Target, a bacterial DUF4440 domain-containing protein: MNDLDLIERDRLRALVEADVDRAARLHADDFQLITPSGRVFSKEGYLEAVRSGDIDYALWDPGEIVVRSYGDVAVIRYPSEIAFTVGGTRTPRGRYWHTDLYERHDGRWQVVWSQATGIER
Starting binder, a 71-residue minibinder: SPDLSPEDLRDAMVFAYKRSYRRVRRALARGEPVSEAVKREYLRLAVWYIRHTKSRRAARQARELLRRLFQ

In silico complex, binder last:
């Protein structure tokens, strides 16, 4: 099993559990999330939203995670099923493709870019 | 269809638990009283959540807050 497969699954668990201290260690300081709607979140903005419940996950279930590694840089891709709320507005379970860029610094992998694309139901 | 799937109902329970957890934790951190109704709601949701979560850490957090709430 690739290290990044385990790391990504851990990152998703931290987000679902709203364990923002653990999540902070897995996100680079210059992290950006691009949502299916094209919104951009910084690390600080995203993790505060997760902490407060403004972005809240009931489920984030990844499928097979494909990893392409290039030394201290890697790209991962996987489909997932997600149930979440934003600002208290509930979204039914949906499916998404994820493409994430990881960088390794000082022996630690952190996600730098995460982008999600909705899959038609 | 207006019918909720079993999955949608389960997700609603997780969201309800998480809202209740945050509400209780915030009140305790501020030293604010927690009404009996809010305590009973948390107990019901936390018992459900502990049985359904695969995360040992999340289950421990739920139980820890129960202990604080009902000391």
């Amino acid at each position: 099993m690739n290290d990044l497969d385990l790391i990504e699954r851990d990152r998703l668990r931290a987000l679902v559990e709203a364990d923002v201290d653990r999540a902070a260690r897995l996100h680079a300081d210059d992290f950006q999330l691009i949502t299916p709607s094209g919104r951009v979140f910084s690390k600080e903005g995203y993790l505060e939203a997760v902490r407060s419940g403004d972005i809240d996950y009931a489920l984030w279930d990844p499928g097979e995670i494909v990893v392409r590694s290039y030394g201290d840089v890697a790209v991962i891709r996987y489909p997932s099923e997600i149930a979440f709320t934003v600002g208290g507005t509930r979204t039914p379970r949906g499916r998404y493709w994820h493409t994430d860029l990881y960088e390794r610094h000082d022996g630690r992998w952190q996600v730098v870019w995460s982008q999600a694309t909705g899959i038609e139901r | 269809s207006p019918d909720l799937s079993p999955e949608d109902l389960r997700d609603a329970m997780v969201f309800a638990y998480k809202r209740s957890y945050r509400r209780v934790r915030r009140a305790l951190a501020r030293g604010e009283p927690v009404s009996e109704a809010v305590k009973r709601e948390y107990l019901r949701l936390a018992v459900w959540y502990i049985r359904h979560t695969k995360s040992r850490r999340a289950a421990r957090q739920a139980r820890e807050l129960l202990r604080r709430l009902f000391q």

The site on the target was mixed in character. Helices supplied Leu15, Val16, Glu17, Arg22, Val50, Arg51 and Ser52. Strands supplied Asp56, Tyr57, Ala58, Leu59, Ala83, Thr85 and Arg90, and loops added Ala18, Asp19, Gly53 and Arg93. So there was a small greasy patch around Ala58, with acids on one side and arginines on the other.

The binder met it mostly with its first helix. In the starting model, binder Phe15 and Val14 covered the greasy patch, while Glu7, Asp8 and Asp11 faced target Arg90 and Arg93. Binder Lys18 and Arg22 both reached target Asp56. The third helix added Arg57 and Ala58 near target Glu17, and Ser55, in the loop before it, hydrogen-bonded to Glu17. Everything below, structures and binding effects alike, was inferred by computation; none of it was observed in an experiment.

The first mutant put methionine in place of Glu7, in helix 1, and was predicted to be very harmful. Glu7 had formed a salt bridge with target Arg93, though it also sat near the like-charged Glu81. The methionine version gave no binding pose that could be trusted, so its new contacts can't be read. A long, greasy side chain may simply have suited this charged spot poorly. The starting design remained the best design so far.

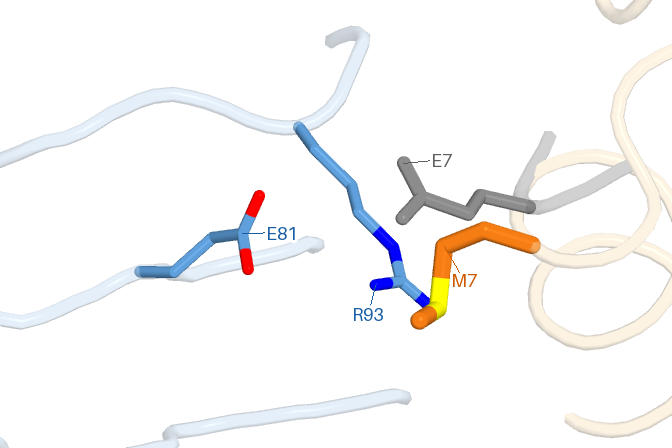
Methionine in place of Glu7, laid onto the earlier design's pose, with target Glu81 and Arg93 drawn; the old side chain is gray, the new one orange and the target's residues blue. Only one of the repeated predictions is pictured each time, with dashes for its possible hydrogen bonds; the text counts only contacts that most of the models share.

Next came isoleucine in place of Phe15, in the middle of helix 1, and this mutation was predicted to be helpful. Phe15 had spread over target Tyr57, Ala58, Ala83, Phe84, Thr85 and Arg90. Isoleucine touched fewer residues, just Asp56, Ala58 and Thr85, and a hydrogen bond from the backbone of binder Asp8 to target Arg90 disappeared too. The contact list alone would not have forecast a gain; perhaps a smaller greasy side chain fitted this patch more comfortably than a bulky aromatic ring. The mutation was kept, giving a new best design so far.

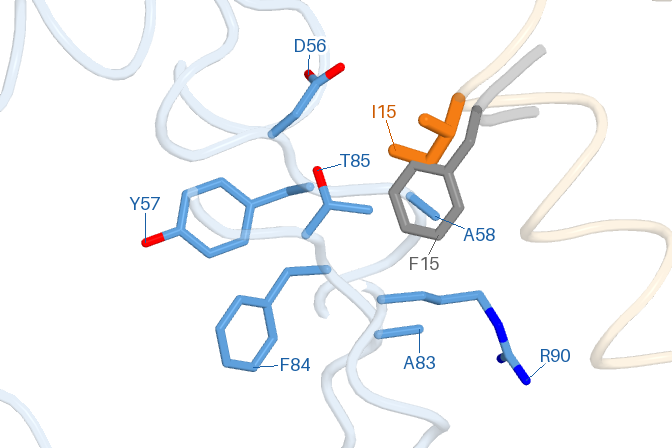
Isoleucine in place of Phe15, with target Asp56, Tyr57, Ala58, Ala83, Phe84, Thr85 and Arg90 drawn.

Alanine in place of Glu7 returned to the first position, now beside Ile15, and was predicted to be harmless, with no real change either way. The salt bridge to target Arg93 was gone, but the short alanine still rested against that arginine. The charge at position 7 therefore seemed to contribute little, which suggests that losing it was not the whole problem with methionine. The mutation was not carried forward.

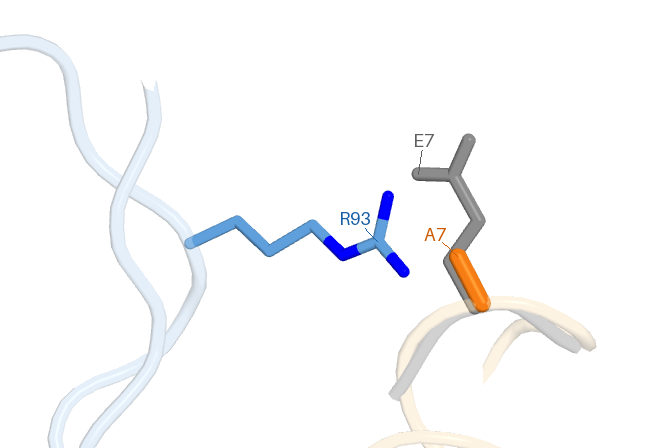
Alanine in place of Glu7, with target Arg93 drawn.

With phenylalanine in place of Lys18, further along helix 1, the mutant was predicted to be very harmful. The lysine side chain had hydrogen-bonded to the backbone of target Val16 and Tyr57 and formed a salt bridge with Asp56. Phenylalanine can do neither job, and no reliable pose came out of the modelling. The likely reason is that a greasy ring left the acid and the polar backbone unanswered. Lys18 stayed.

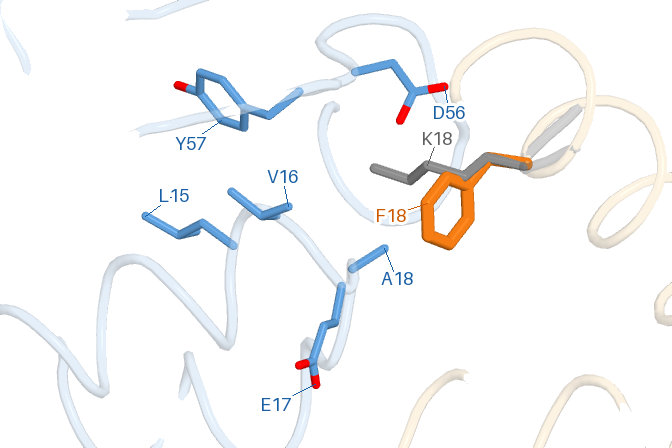
Phenylalanine in place of Lys18, laid onto the earlier design's pose, with target Leu15, Val16, Glu17, Ala18, Asp56 and Tyr57 drawn.

Glutamate in place of Arg57 reversed a charge on helix 3, and it was predicted to be harmless. That is a little surprising, because Arg57 had formed salt bridges with target Glu17 and Asp19, and the new glutamate only just reached Glu17. The inference is that those salt bridges were worth little in this model, perhaps because the side chains sat near the edge. As the mutant was no better, Arg57 was retained.

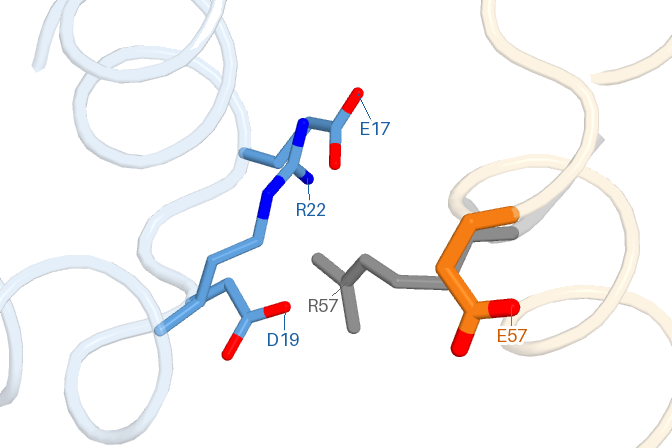
Glutamate in place of Arg57, with target Glu17, Asp19 and Arg22 drawn.

Arginine in place of Gln61, one turn further along helix 3, was predicted to be helpful. Gln61 had made no lasting contact with the target, whereas the arginine side chain hydrogen-bonded to the backbone of Glu17. Meanwhile binder Arg57 lost its contacts with Glu17 and Asp19. A positive side chain near those two acids is a plausible reason for the gain. This mutation joined Ile15 in the best design so far.

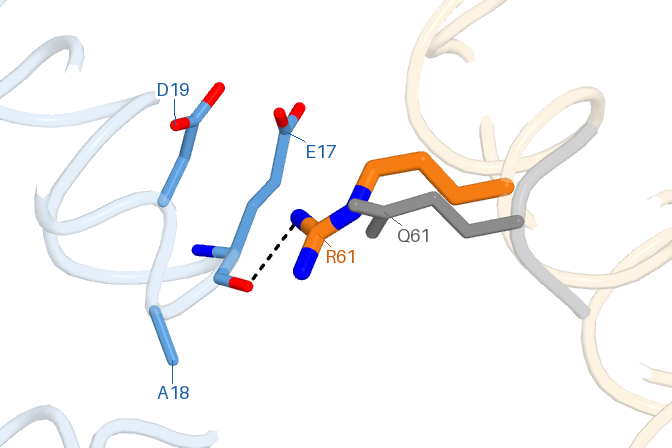
Arginine in place of Gln61, with target Glu17, Ala18 and Asp19 drawn.

Alanine in place of Glu7 was then tried again, this time with Arg61 present, and once more it was predicted to be harmless. The story matched the earlier attempt: the salt bridge with target Arg93 went, and a light contact with the same residue remained. Getting the same answer in two backgrounds makes it more believable that this charge was dispensable. Glu7 was nonetheless kept.

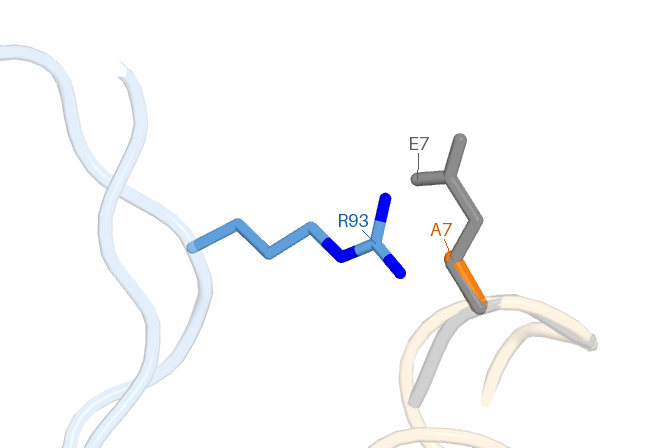
Alanine in place of Glu7, in the design carrying Arg61, with target Arg93 drawn.

Arginine in place of Lys18 looks like a gentle mutation, since both side chains are positive, yet it was predicted to be very harmful. The arginine even kept the salt bridge with target Asp56 and the hydrogen bonds to the backbone of Val16 and Tyr57. Only the packing against Asp56 was missing, which hardly accounts for so large a drop. The contacts don't explain this one; the bulkier head of arginine may have fitted badly. Lysine stayed in place.

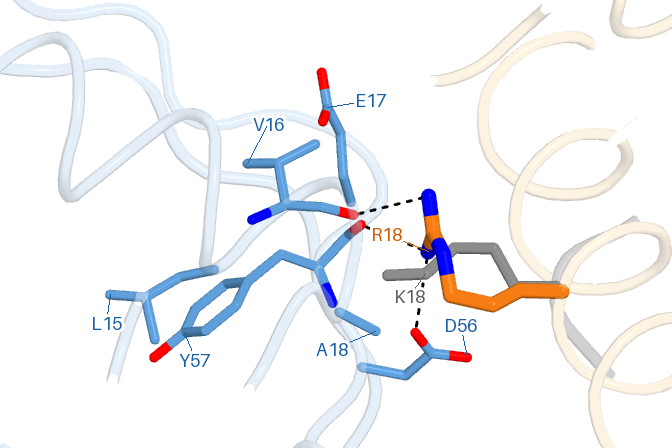
Arginine in place of Lys18, with target Leu15, Val16, Glu17, Ala18, Asp56 and Tyr57 drawn.

Leucine in place of Ala12, on helix 1, was predicted to be helpful. Alanine had only grazed target Arg90, and leucine settled properly against it. The extra size probably filled space that alanine had left open, since a greasy side chain can lie along the carbon chain of an arginine. The best design so far now carried Leu12, Ile15 and Arg61.

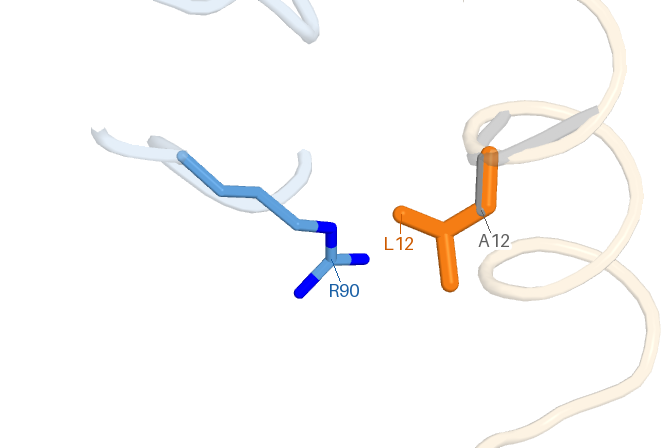
Leucine in place of Ala12, with target Arg90 drawn.

Histidine in place of Arg10, also on helix 1, was predicted to be harmless. Arg10 had no lasting contact with the target, and histidine managed only a faint one with Arg93. With so little interaction before or after, a flat result is what you would expect. The mutation was left out.

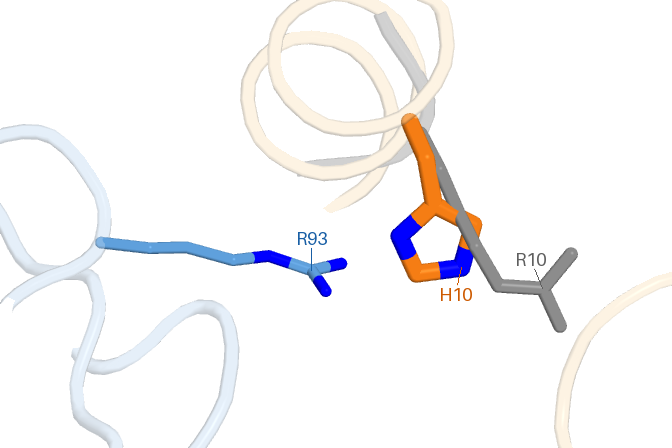
Histidine in place of Arg10, with target Arg93 drawn.

Glutamate in place of Arg22, towards the end of helix 1, was predicted to be very harmful. The original side chain had hydrogen-bonded to the backbone of target Val50 and Arg51, rested on Ser52 and Gly53, and formed a salt bridge with Asp56. Glutamate gained a salt bridge with Arg51 but lost all of that, and binder Ile15 also lost its contact with Thr85. Placing a negative charge near Asp56 was probably the main fault. Arg22 was kept.

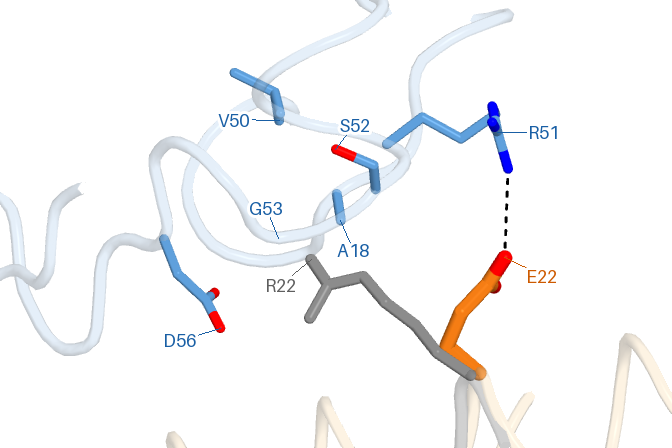
Glutamate in place of Arg22, with target Ala18, Val50, Arg51, Ser52, Gly53 and Asp56 drawn.

Leucine in place of Asp11, at the center of helix 1, was predicted to be very harmful. Asp11 had paired with target Arg93 while also resting on Ala58 and Ala83. Leucine could have kept the greasy part of that role but not the charge, and its pose was too uncertain to interpret. Losing the partner for Arg93 is the likeliest explanation. The best design so far was unchanged.

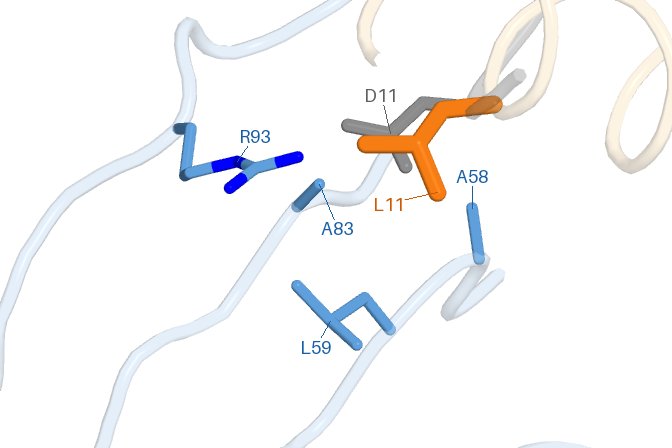
Leucine in place of Asp11, with target Ala58, Leu59, Ala83 and Arg93 drawn.

Lysine in place of Ile15 tested a charge on the greasy patch, and it was predicted to be very harmful. Isoleucine had been resting on target Asp56, Ala58 and Thr85. Although Asp56 might have attracted a lysine, no dependable pose emerged. A charged side chain was probably costly to place against Ala58 and its neighbors. Ile15 held its position.

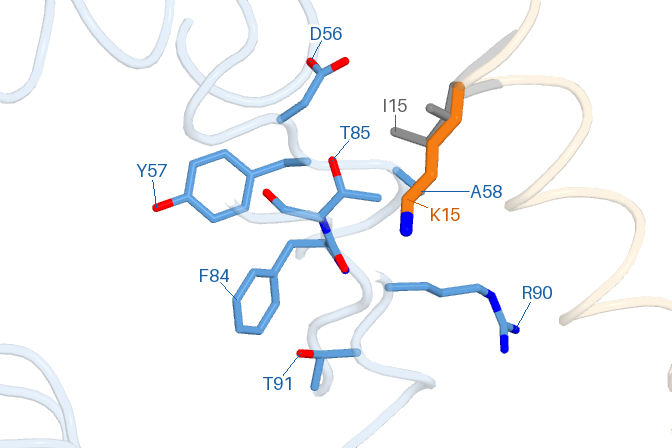
Lysine in place of Ile15, laid onto the earlier design's pose, with target Asp56, Tyr57, Ala58, Phe84, Thr85, Arg90 and Thr91 drawn.

Glutamate in place of Arg61, on helix 3, was predicted to be very harmful. The hydrogen bond to the backbone of target Glu17 vanished. Binder Arg57 recovered its salt bridges with Glu17 and Asp19, but binder Arg22 lost its hydrogen bonds to Val50 and Arg51 and its contact with Ser52. A negative charge close to two target acids is a reasonable culprit. Arg61 remained.

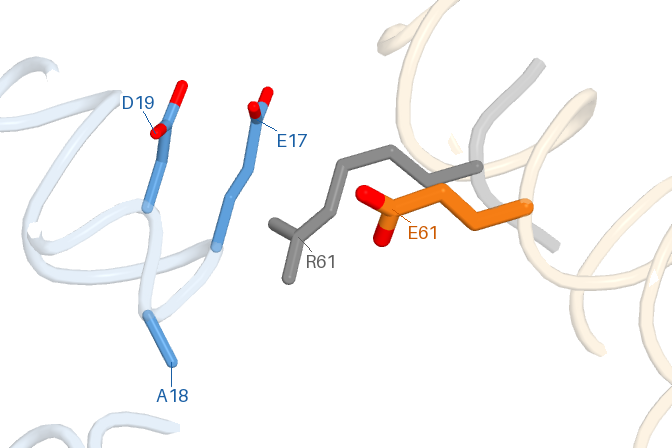
Glutamate in place of Arg61, with target Glu17, Ala18 and Asp19 drawn.

Leucine in place of Arg22 removed the charge without reversing it, and it too was predicted to be very harmful. Leucine cannot form the salt bridge with target Asp56 or the side-chain hydrogen bonds to the backbone of Val50 and Arg51. The model offered no trustworthy pose. Taken with the glutamate mutant, this points to a need for positive charge here. Arg22 stayed.

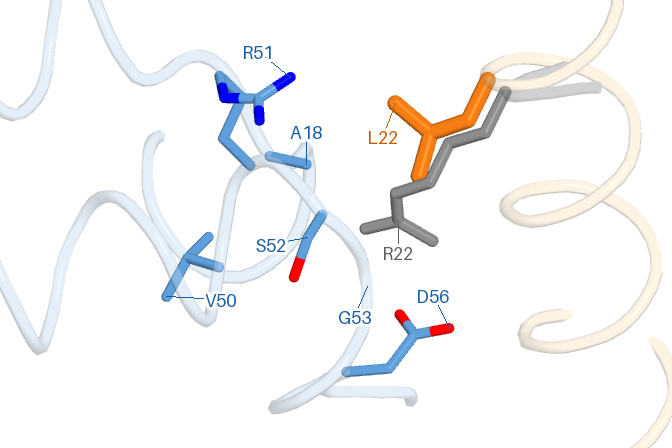
Leucine in place of Arg22, with target Ala18, Val50, Arg51, Ser52, Gly53 and Asp56 drawn.

Alanine in place of Val14, on helix 1, was predicted to be very harmful, despite being a small trim. Valine had rested firmly on target Ala58, and alanine hardly reached it. Binder Lys18 also lost its packing against Asp56. The lost greasy contact probably mattered, though the size of the drop seems larger than these changes explain. Val14 was kept.

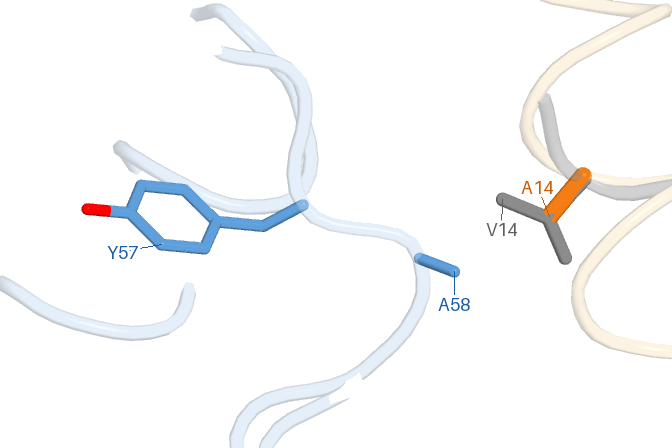
Alanine in place of Val14, with target Tyr57 and Ala58 drawn.

That was the last mutant, so the overall best was the design with Leu12, Ile15 and Arg61, predicted to be far better than the start: SPDLSPEDLRDLMVIAYKRSYRRVRRALARGEPVSEAVKREYLRLAVWYIRHTKSRRAARRARELLRRLFQ

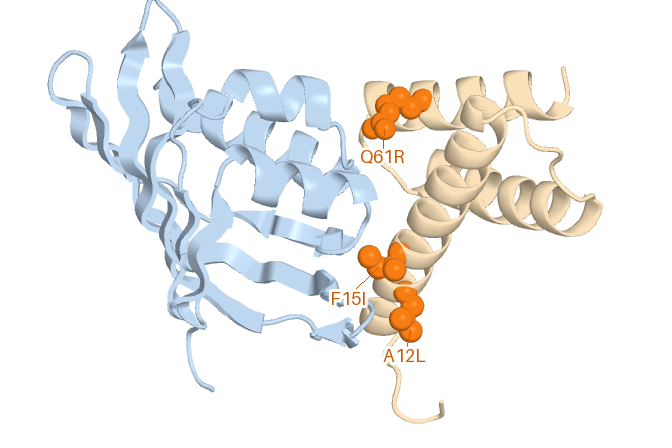
The whole final complex, with the target pale blue, the binder pale orange, and the side chains that differ from the start shown as orange spheres.

So what does this target want from a binder? The predictions favored a first helix that puts compact greasy side chains on the patch around target Ala58: valine at 14 and isoleucine at 15, with neither a bulky ring nor a charge at 15. Leucine at 12 was favored over alanine, against Arg90. An acid at 11 appeared important for Arg93, although leucine was the only alternative tried. At 7 the acid was optional: alanine did as well, but methionine was best avoided.

Near target Asp56, the predictions favored lysine at 18, where even arginine fared badly for reasons the contacts don't show, and arginine at 22, where neutral and negative replacements both failed. On the third helix, arginine at 61 was favored beside Glu17, and glutamate there was to be avoided. Positions 10 and 57 tolerated the single change each received, so they look like the freer places to experiment.